# Nanobody substitutions against the FliS helical surface

A proline marks this site on FliS, a bacterial flagellar secretion chaperone. It lies on a largely helical surface, where two CDR3 side chains of the starting nanobody rest against it.

Target sequence: MYRKNIKAYTTQNLQSELAVADPYRVIQLLMQGCLERLAQTRGAIERRDFEGKSQSVSKTMAIINGLQDSLDLSYGKVPEDLFALYDYMKVRMMDASRDMDIAAIDEVMTLMLTVKSGWDAIPVEERDKAIAQQKAGRTE

Starting nanobody: EVQLVESGGGLVQPGRSLTLSCAASGFTFRKYAMGWYRQAPGKQRELVAAIVSEAITYADSVKGRFTISRDNAKNSIYLQMNSLRPEDTALYYCAALDLKRIRSYWGQGTQVTVSS

Predicted structure:
């Protein structure tokens, strides 16, 4: 599977300087919400709560779909790799739900944490440039 | 041209409810993420709730009290605000979010004031 080493994208010093563009914050909250739903799914599997599992899996899948739909594949290999990674995560969620497989849930959680780490490491200068273009009403 | 028109703001007492509406035009509504933001006096604008495809997220401060919903047939989103508190007082904005280009389009805002 296309599990690239996402560690190369993390630059951890920028978290305290986030002048968060409004769309960046939405994506951050979706990633956090996904982790919460994964924890709920893990717990539901442990308790054999099939209705709770079904609900939390559905919510997790909706979030991953939203993150995947937010990618602009015209920007090249990184968005394409993320798209494939999100596809893999969805497959693993299906496997976890079908087989009551906590290890598959833990794998998806690890992958989402890695993606979120990369998202949080986007340089502040690039975020500020996007914000400035948005305020000026220009798109190039 | 993207246009967003908010309505439903007003003055309400603490503990009461209010529903905000936002009518959108000028873009393919169902393909955009939509959100509610608010800005209280002296504070930065903050995300209240967003819908991205079928996914919904809330700020921690409003979880369990506010509900965002979307009606694609009416090109509209709504914010049901229950159990309102004085700290919910703010100018509330509807936003259309282009997550691919990291760009936002904004309405004019609707004022919500929670006081006795």
């Amino acid at each position: 599977m296309y599990r690239k080493n996402i560690k190369a994208y993390t630059t951890q010093n920028l978290q305290s300087e986030l002048a968060v563009a409004d769309p960046y914050r939405v994506i951050q909250l979706l990633m956090q919400g996904c982790l919460e739903r994964l924890a709920q799914t893990r717990g539901a599997i442990e308790r054999r709560d099939f209705e709770g599992k079904s609900q939390s899996v559905s919510k997790t899948m909706a979030i991953i779909n939203g993150l995947q739909d937010s990618l602009d594949l015209s920007y090249g290999k990184v968005p394409e790799d993320l798209f494939a990674l999100y596809d893999y995560m969805k497959v693993r969620m299906m496997d976890a739900s079908r087989d009551m497989d906590i290890a598959a849930i833990d794998e998806v959680m690890t992958l989402m944490l890695t993606v979120k780490s990369g998202w949080d490491a986007i340089p502040v200068e690039e975020r500020d440039k996007a914000i400035a273009q948005q305020k000026a009403g220009r798109t190039e | 041209e993207v246009q967003l028109v908010e309505s439903g703001g007003g003055l309400v007492q603490p503990g009461r409810s209010l529903t905000l509406s936002c009518a959108a035009s000028g873009f393919t509504f169902r393909k955009y993420a939509m959100g509610w933001y608010r800005q209280a006096p002296g504070k930065q604008r903050e995300l209240v709730a967003a819908i991205v495809s079928e996914a919904i997220t809330y700020a921690d401060s409003v979880k369990g009290r506010f509900t965002i919903s979307r009606d694609n047939a009416k090109n509209s989103i709504y914010l049901q605000m229950n159990s309102l508190r004085p700290e919910d007082t703010a100018l509330y904005y509807c936003a259309a979010l282009d997550l691919k280009r990291i760009r936002s389009y904004w309405g004019q805002g609707t004022q919500v004031t929670v006081s006795s």

All structures and binding outcomes here are predicted rather than measured. Numbering runs sequentially along each chain, with no antibody scheme, making that proline target P23. Every substitution is in the binder and is made on the parent sequence, the best design so far.

## 1. V52→T + I102→E

V52 in CDR2 touches target L30 and G66, while I102 in CDR3 meets target P23, Y24 and A130. The candidate is predicted to bind more loosely than the parent sequence and is dropped.

No reliable complex emerges. Both substitutions bring polarity to largely nonpolar contacts, a plausible cost that cannot be assigned to either alone.

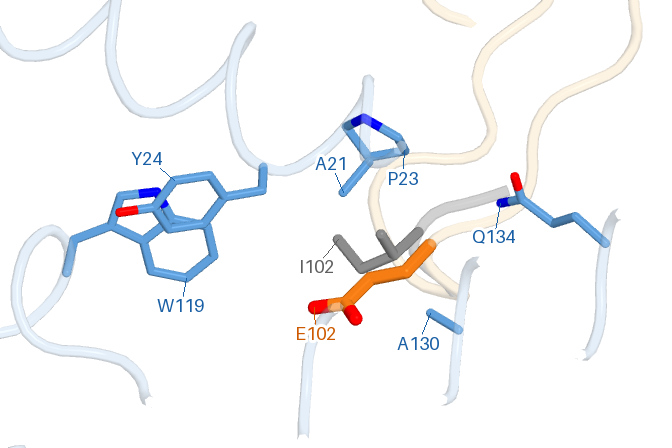
I102→E near target P23, Y24 and A130, with the old side chain gray, the new one orange and target residues blue. Here and below, any dashes link polar atoms that lie close in one sampled model; the description keeps to bonds found in a majority of the models.

## 2. L99→F

L99 in CDR3 rests against target P23 and S70. The computed verdict is neutral for binding, so leucine stays.

The ring also reaches target V26 and I27. Elsewhere, binder S53 settles against target D69 and binder K100 leaves target L71. The wider contact brings no evident advantage here.

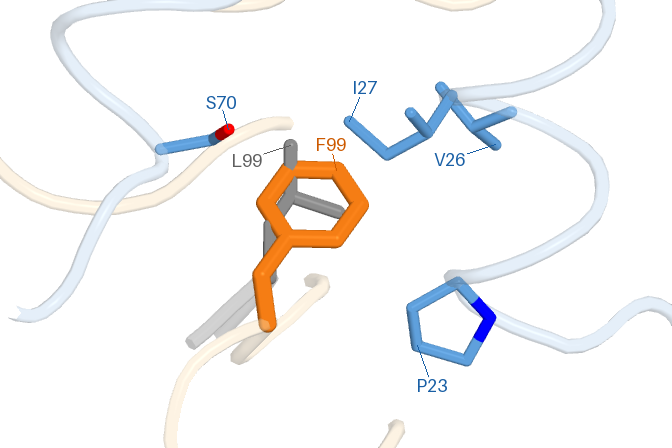
L99→F beside target P23, V26, I27 and S70.

## 3. S104→M

S104 in CDR3 only grazes target D22, P23 and Q134. Predicted binding is on a par with the parent sequence, which is retained.

Methionine lies against target P23, while binder L47 loses target L29. A flexible chain seems to fit without adding much.

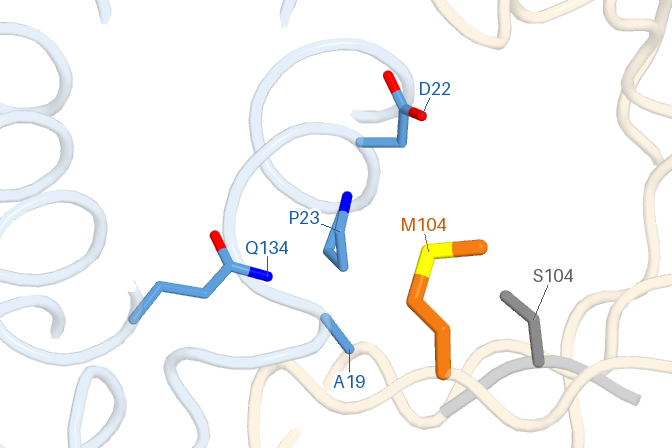
S104→M near target D22, P23 and Q134.

## 4. E54→A

E54 in CDR2 just brushes target A62. In the model, E54→A appears inconsequential for binding and is not kept.

Alanine makes the same faint contact, and binder S53 loses its hydrogen bond to target D69. Neither that bond nor the glutamate's charge seems essential.

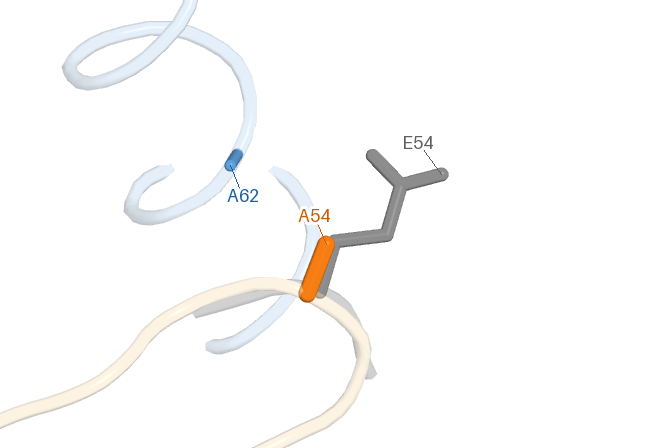
E54→A beside target A62.

## 5. E54→G

The same glutamate, at the fringe of target A62, now loses its whole side chain. With the parent sequence as baseline, predicted affinity holds level, and E54 stays.

The nanobody shifts, but glycine still skims target A62. This again suggests that the side chain contributes little.

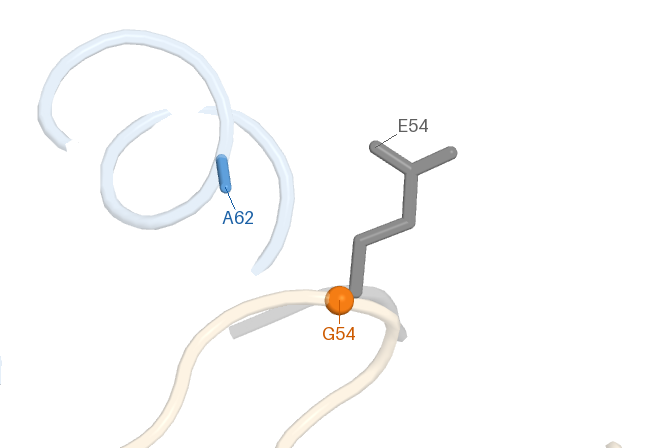
E54→G beside target A62.

## 6. L97→S + K100→R

In CDR3, L97 lightly touches target V26, and K100 lies along target S70, L71 and D72. The pair is flagged as far looser in predicted binding and is discarded.

The binder cannot be placed with confidence. Arginine preserves the charge whereas serine removes nonpolar bulk, so L97→S is the likelier cause, though this candidate cannot separate them.

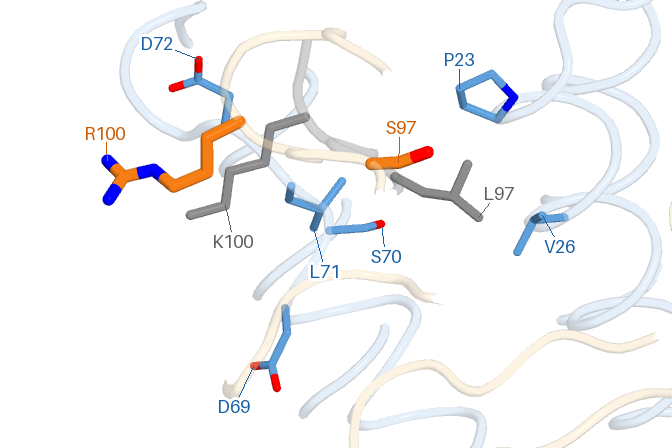
L97→S + K100→R laid onto the parent's pose, near target V26, S70, L71 and D72.

## 7. S104→W

Tryptophan replaces the CDR3 serine that skirts target D22, P23 and Q134. The computed verdict is strongly destabilizing for binding, so serine remains.

There is no dependable structure to inspect. Since methionine is tolerated, the problem is probably the breadth and rigidity of the ring.

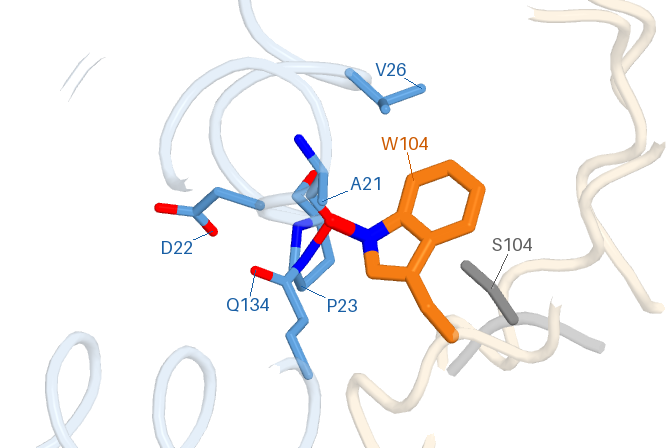
S104→W near target D22, P23, V26 and Q134.

## 8. L97→V

L97, in marginal contact with target V26, now changes alone. The result is a large predicted loss of binding relative to the parent sequence, which stands.

No trustworthy pose results, and leucine's faint contact does not explain so large an effect. It may support the shape of CDR3 in a way that the shorter valine and serine cannot.

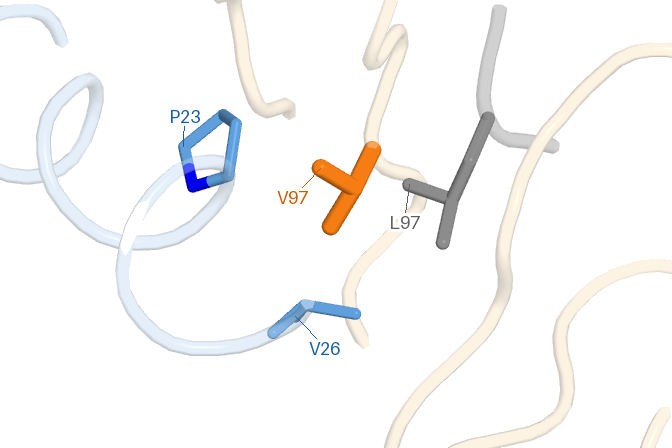
L97→V near target P23 and V26.

## 9. L99→S

Serine replaces the CDR3 leucine lying on target P23 and S70. L99→S appears detrimental to modelled binding and is set aside.

The binder's placement becomes uncertain. A small polar side chain probably leaves the target's proline ring poorly covered.

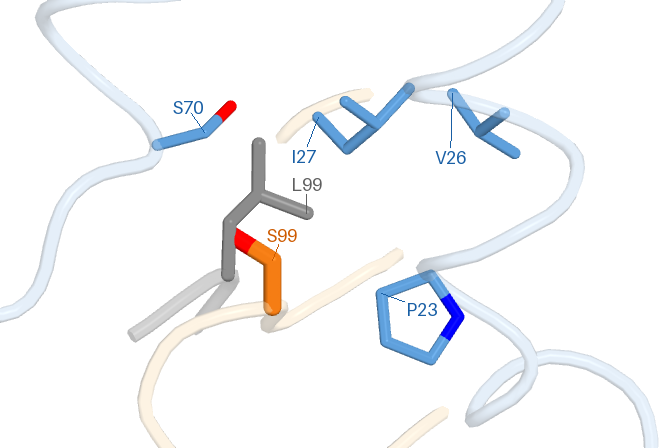
L99→S near target P23, V26, I27 and S70.

## 10. S53→N

S53 in CDR2 forms a hydrogen bond with target D69. S53→N keeps expected affinity at the parent's baseline and is not adopted.

Asparagine preserves the bond in a shifted pose. Binder T57 gains a hydrogen bond to the backbone of target L29, while binder D60 approaches the likewise negative target E36. These effects may offset each other.

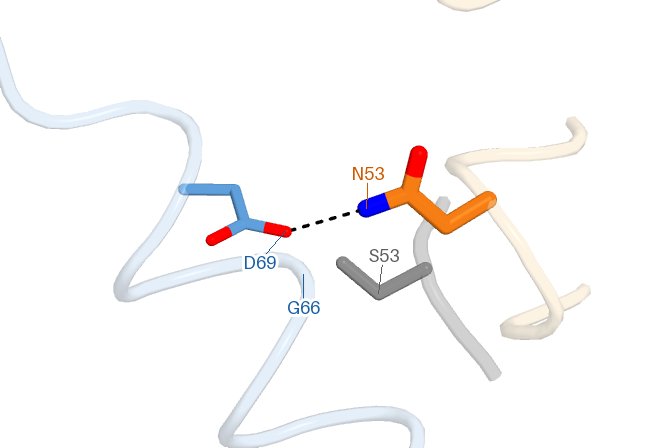
S53→N beside target G66 and D69.

## 11. S104→T

S104, scarcely touching target D22, P23 and Q134, gains a methyl group. Predicted binding is about the same as for the parent sequence, which carries on.

Threonine merely brushes target P23, consistent with a position that accepts modest changes without rewarding them.

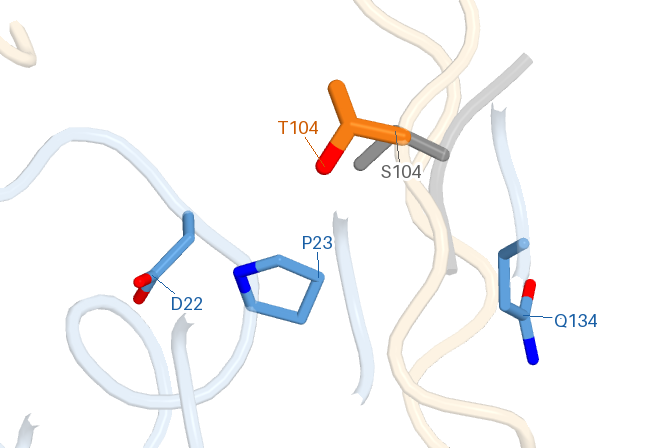
S104→T near target D22, P23 and Q134.

## 12. V52→E

V52 in CDR2 sits against target L30 and G66. The substitution is computed to destabilize binding and is rejected.

The new contacts cannot be read reliably. Leucine and glycine offer a carboxylate no countercharge, so burying one there is probably costly.

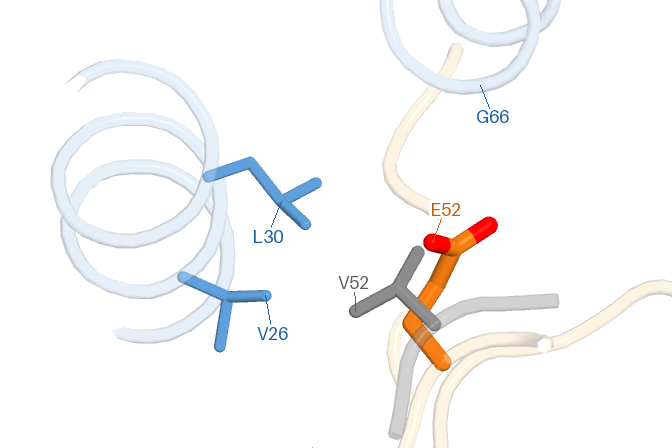
V52→E near target V26, L30 and G66.

## 13. I102→M

I102 in CDR3 contacts target P23, Y24 and A130. The result is a large predicted gain in binding, and this candidate becomes the parent sequence.

Methionine keeps target P23 and Y24, gives up A130, and reaches L14 and W119. Its unbranched, flexible chain probably fits further in among these residues, and its polarizable sulfur suits aromatic neighbours.

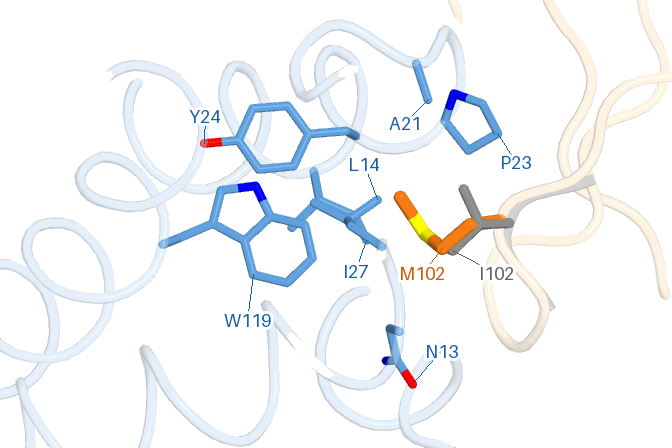
I102→M among target L14, P23, Y24 and W119.

## 14. L99→P

In the new parent sequence, L99 touches target P23, I27 and S70. L99→P appears detrimental to predicted binding and is not carried forward.

The new proline holds target I27 and S70 but loses P23. Binder L97, K100 and R103 pick up target P23, D72 and E17 respectively, while binder L47 leaves target R25. These gains apparently cannot make up for shorter reach and a constrained backbone.

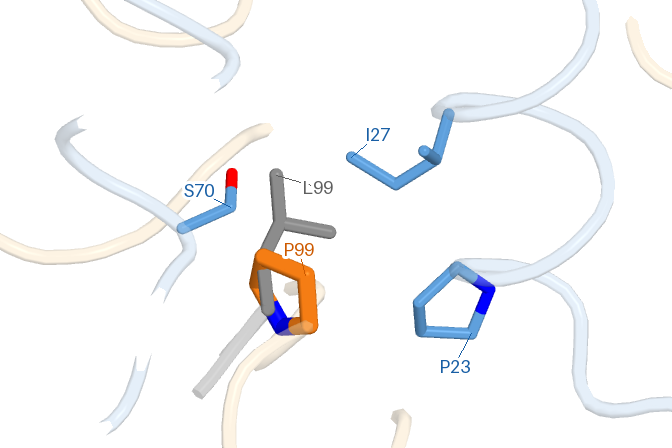
L99→P beside target P23, I27 and S70.

## 15. L99→R

Arginine replaces the same leucine between target P23, I27 and S70. Against the parent sequence, this lowers expected affinity, so leucine stays.

Arginine touches target P23 and S70 and hydrogen-bonds to the latter, but loses I27. Binder K100 also leaves target S70. One hydrogen bond probably does not repay placing a charge on a mostly nonpolar patch.

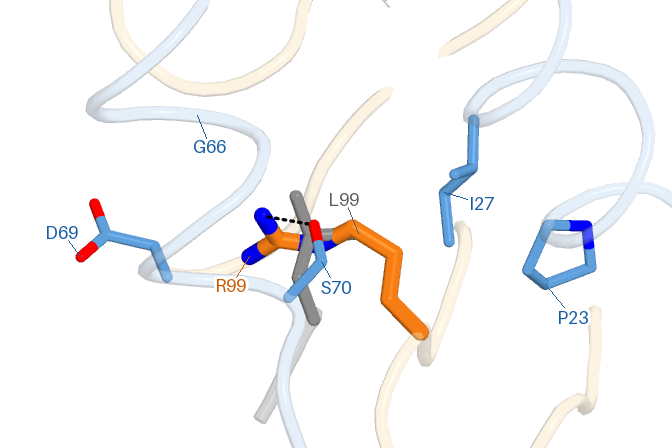
L99→R near target P23, I27, D69 and S70.

## 16. T57→L + L99→F

T57 in CDR2 rests on target L29 and L30, and L99 on target P23, I27 and S70. The pair is predicted to bind more tightly, and both substitutions join M102 in the parent sequence.

L57 meets the same two leucines, while F99 adds target V26. Binder L97 gains target V26 and binder K100 gains target D72. In the framework, Y37 loses its hydrogen bond to the backbone of target D22, and L47 leaves target R25 and V26.

Better nonpolar packing is the likely reason. L99→F alone is neutral in candidate 2, but that background lacks M102, so neither substitution can take sole credit.

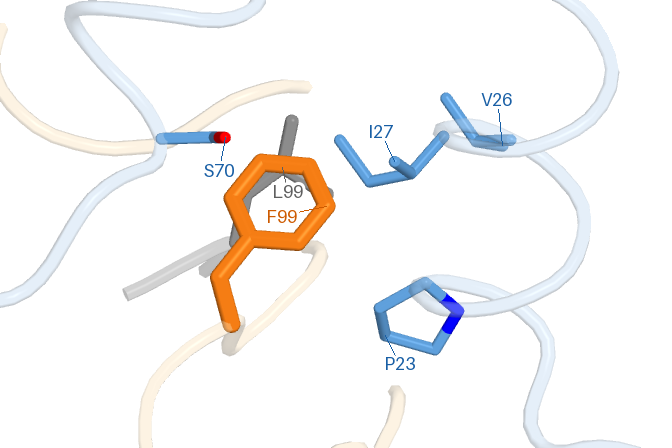
L99→F against target P23, V26, I27 and S70.

## 17. A33→G

A33 in CDR1 has no consistent contact with the target. The computed verdict is stabilizing for binding, and G33 is kept.

Glycine makes no lasting contact either, so the contacts do not explain the gain. Removing the methyl group may let neighbouring loops settle more comfortably.

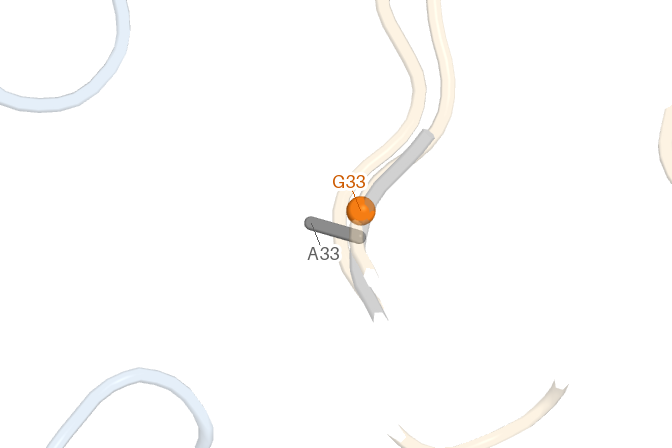
A33→G, with no target residue close enough to be drawn.

## The resulting design

The best design overall carries A33→G + T57→L + L99→F + I102→M. Its interface is confidently modelled, and it is predicted to bind far better than the starting nanobody.

Final sequence: EVQLVESGGGLVQPGRSLTLSCAASGFTFRKYGMGWYRQAPGKQRELVAAIVSEAILYADSVKGRFTISRDNAKNSIYLQMNSLRPEDTALYYCAALDFKRMRSYWGQGTQVTVSS

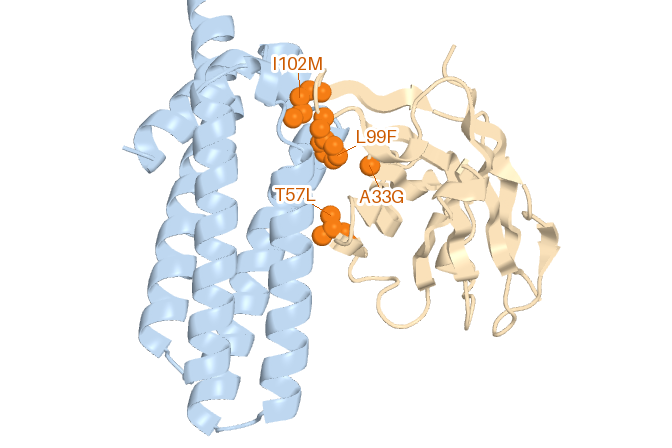
The final complex, with the target pale blue, the binder pale orange and side chains that differ from the start as orange spheres.

## What FliS wants from a binder

The predictions favor nonpolar CDR3 side chains gathered around target P23. Methionine at binder position 102 reaches target Y24 and W119 and gives the clearest single gain. Position 99 suits leucine or phenylalanine, and position 97 favors leucine. In CDR2, V52 and L57 cover target L29, L30 and G66, while in CDR1 glycine is preferred to alanine at 33.

Polar contacts border this core in the final model. Binder R45 forms a salt bridge with target D22, and binder S53 and E54 hydrogen-bond to target D69 and N65 respectively, although both CDR2 positions tolerate the substitutions tried.

The predictions disfavor glutamate at binder position 52, a shorter side chain at 97, serine, proline or arginine at 99, and tryptophan at 104. Glutamate at 102 is also suspect, though it appears only in a pair.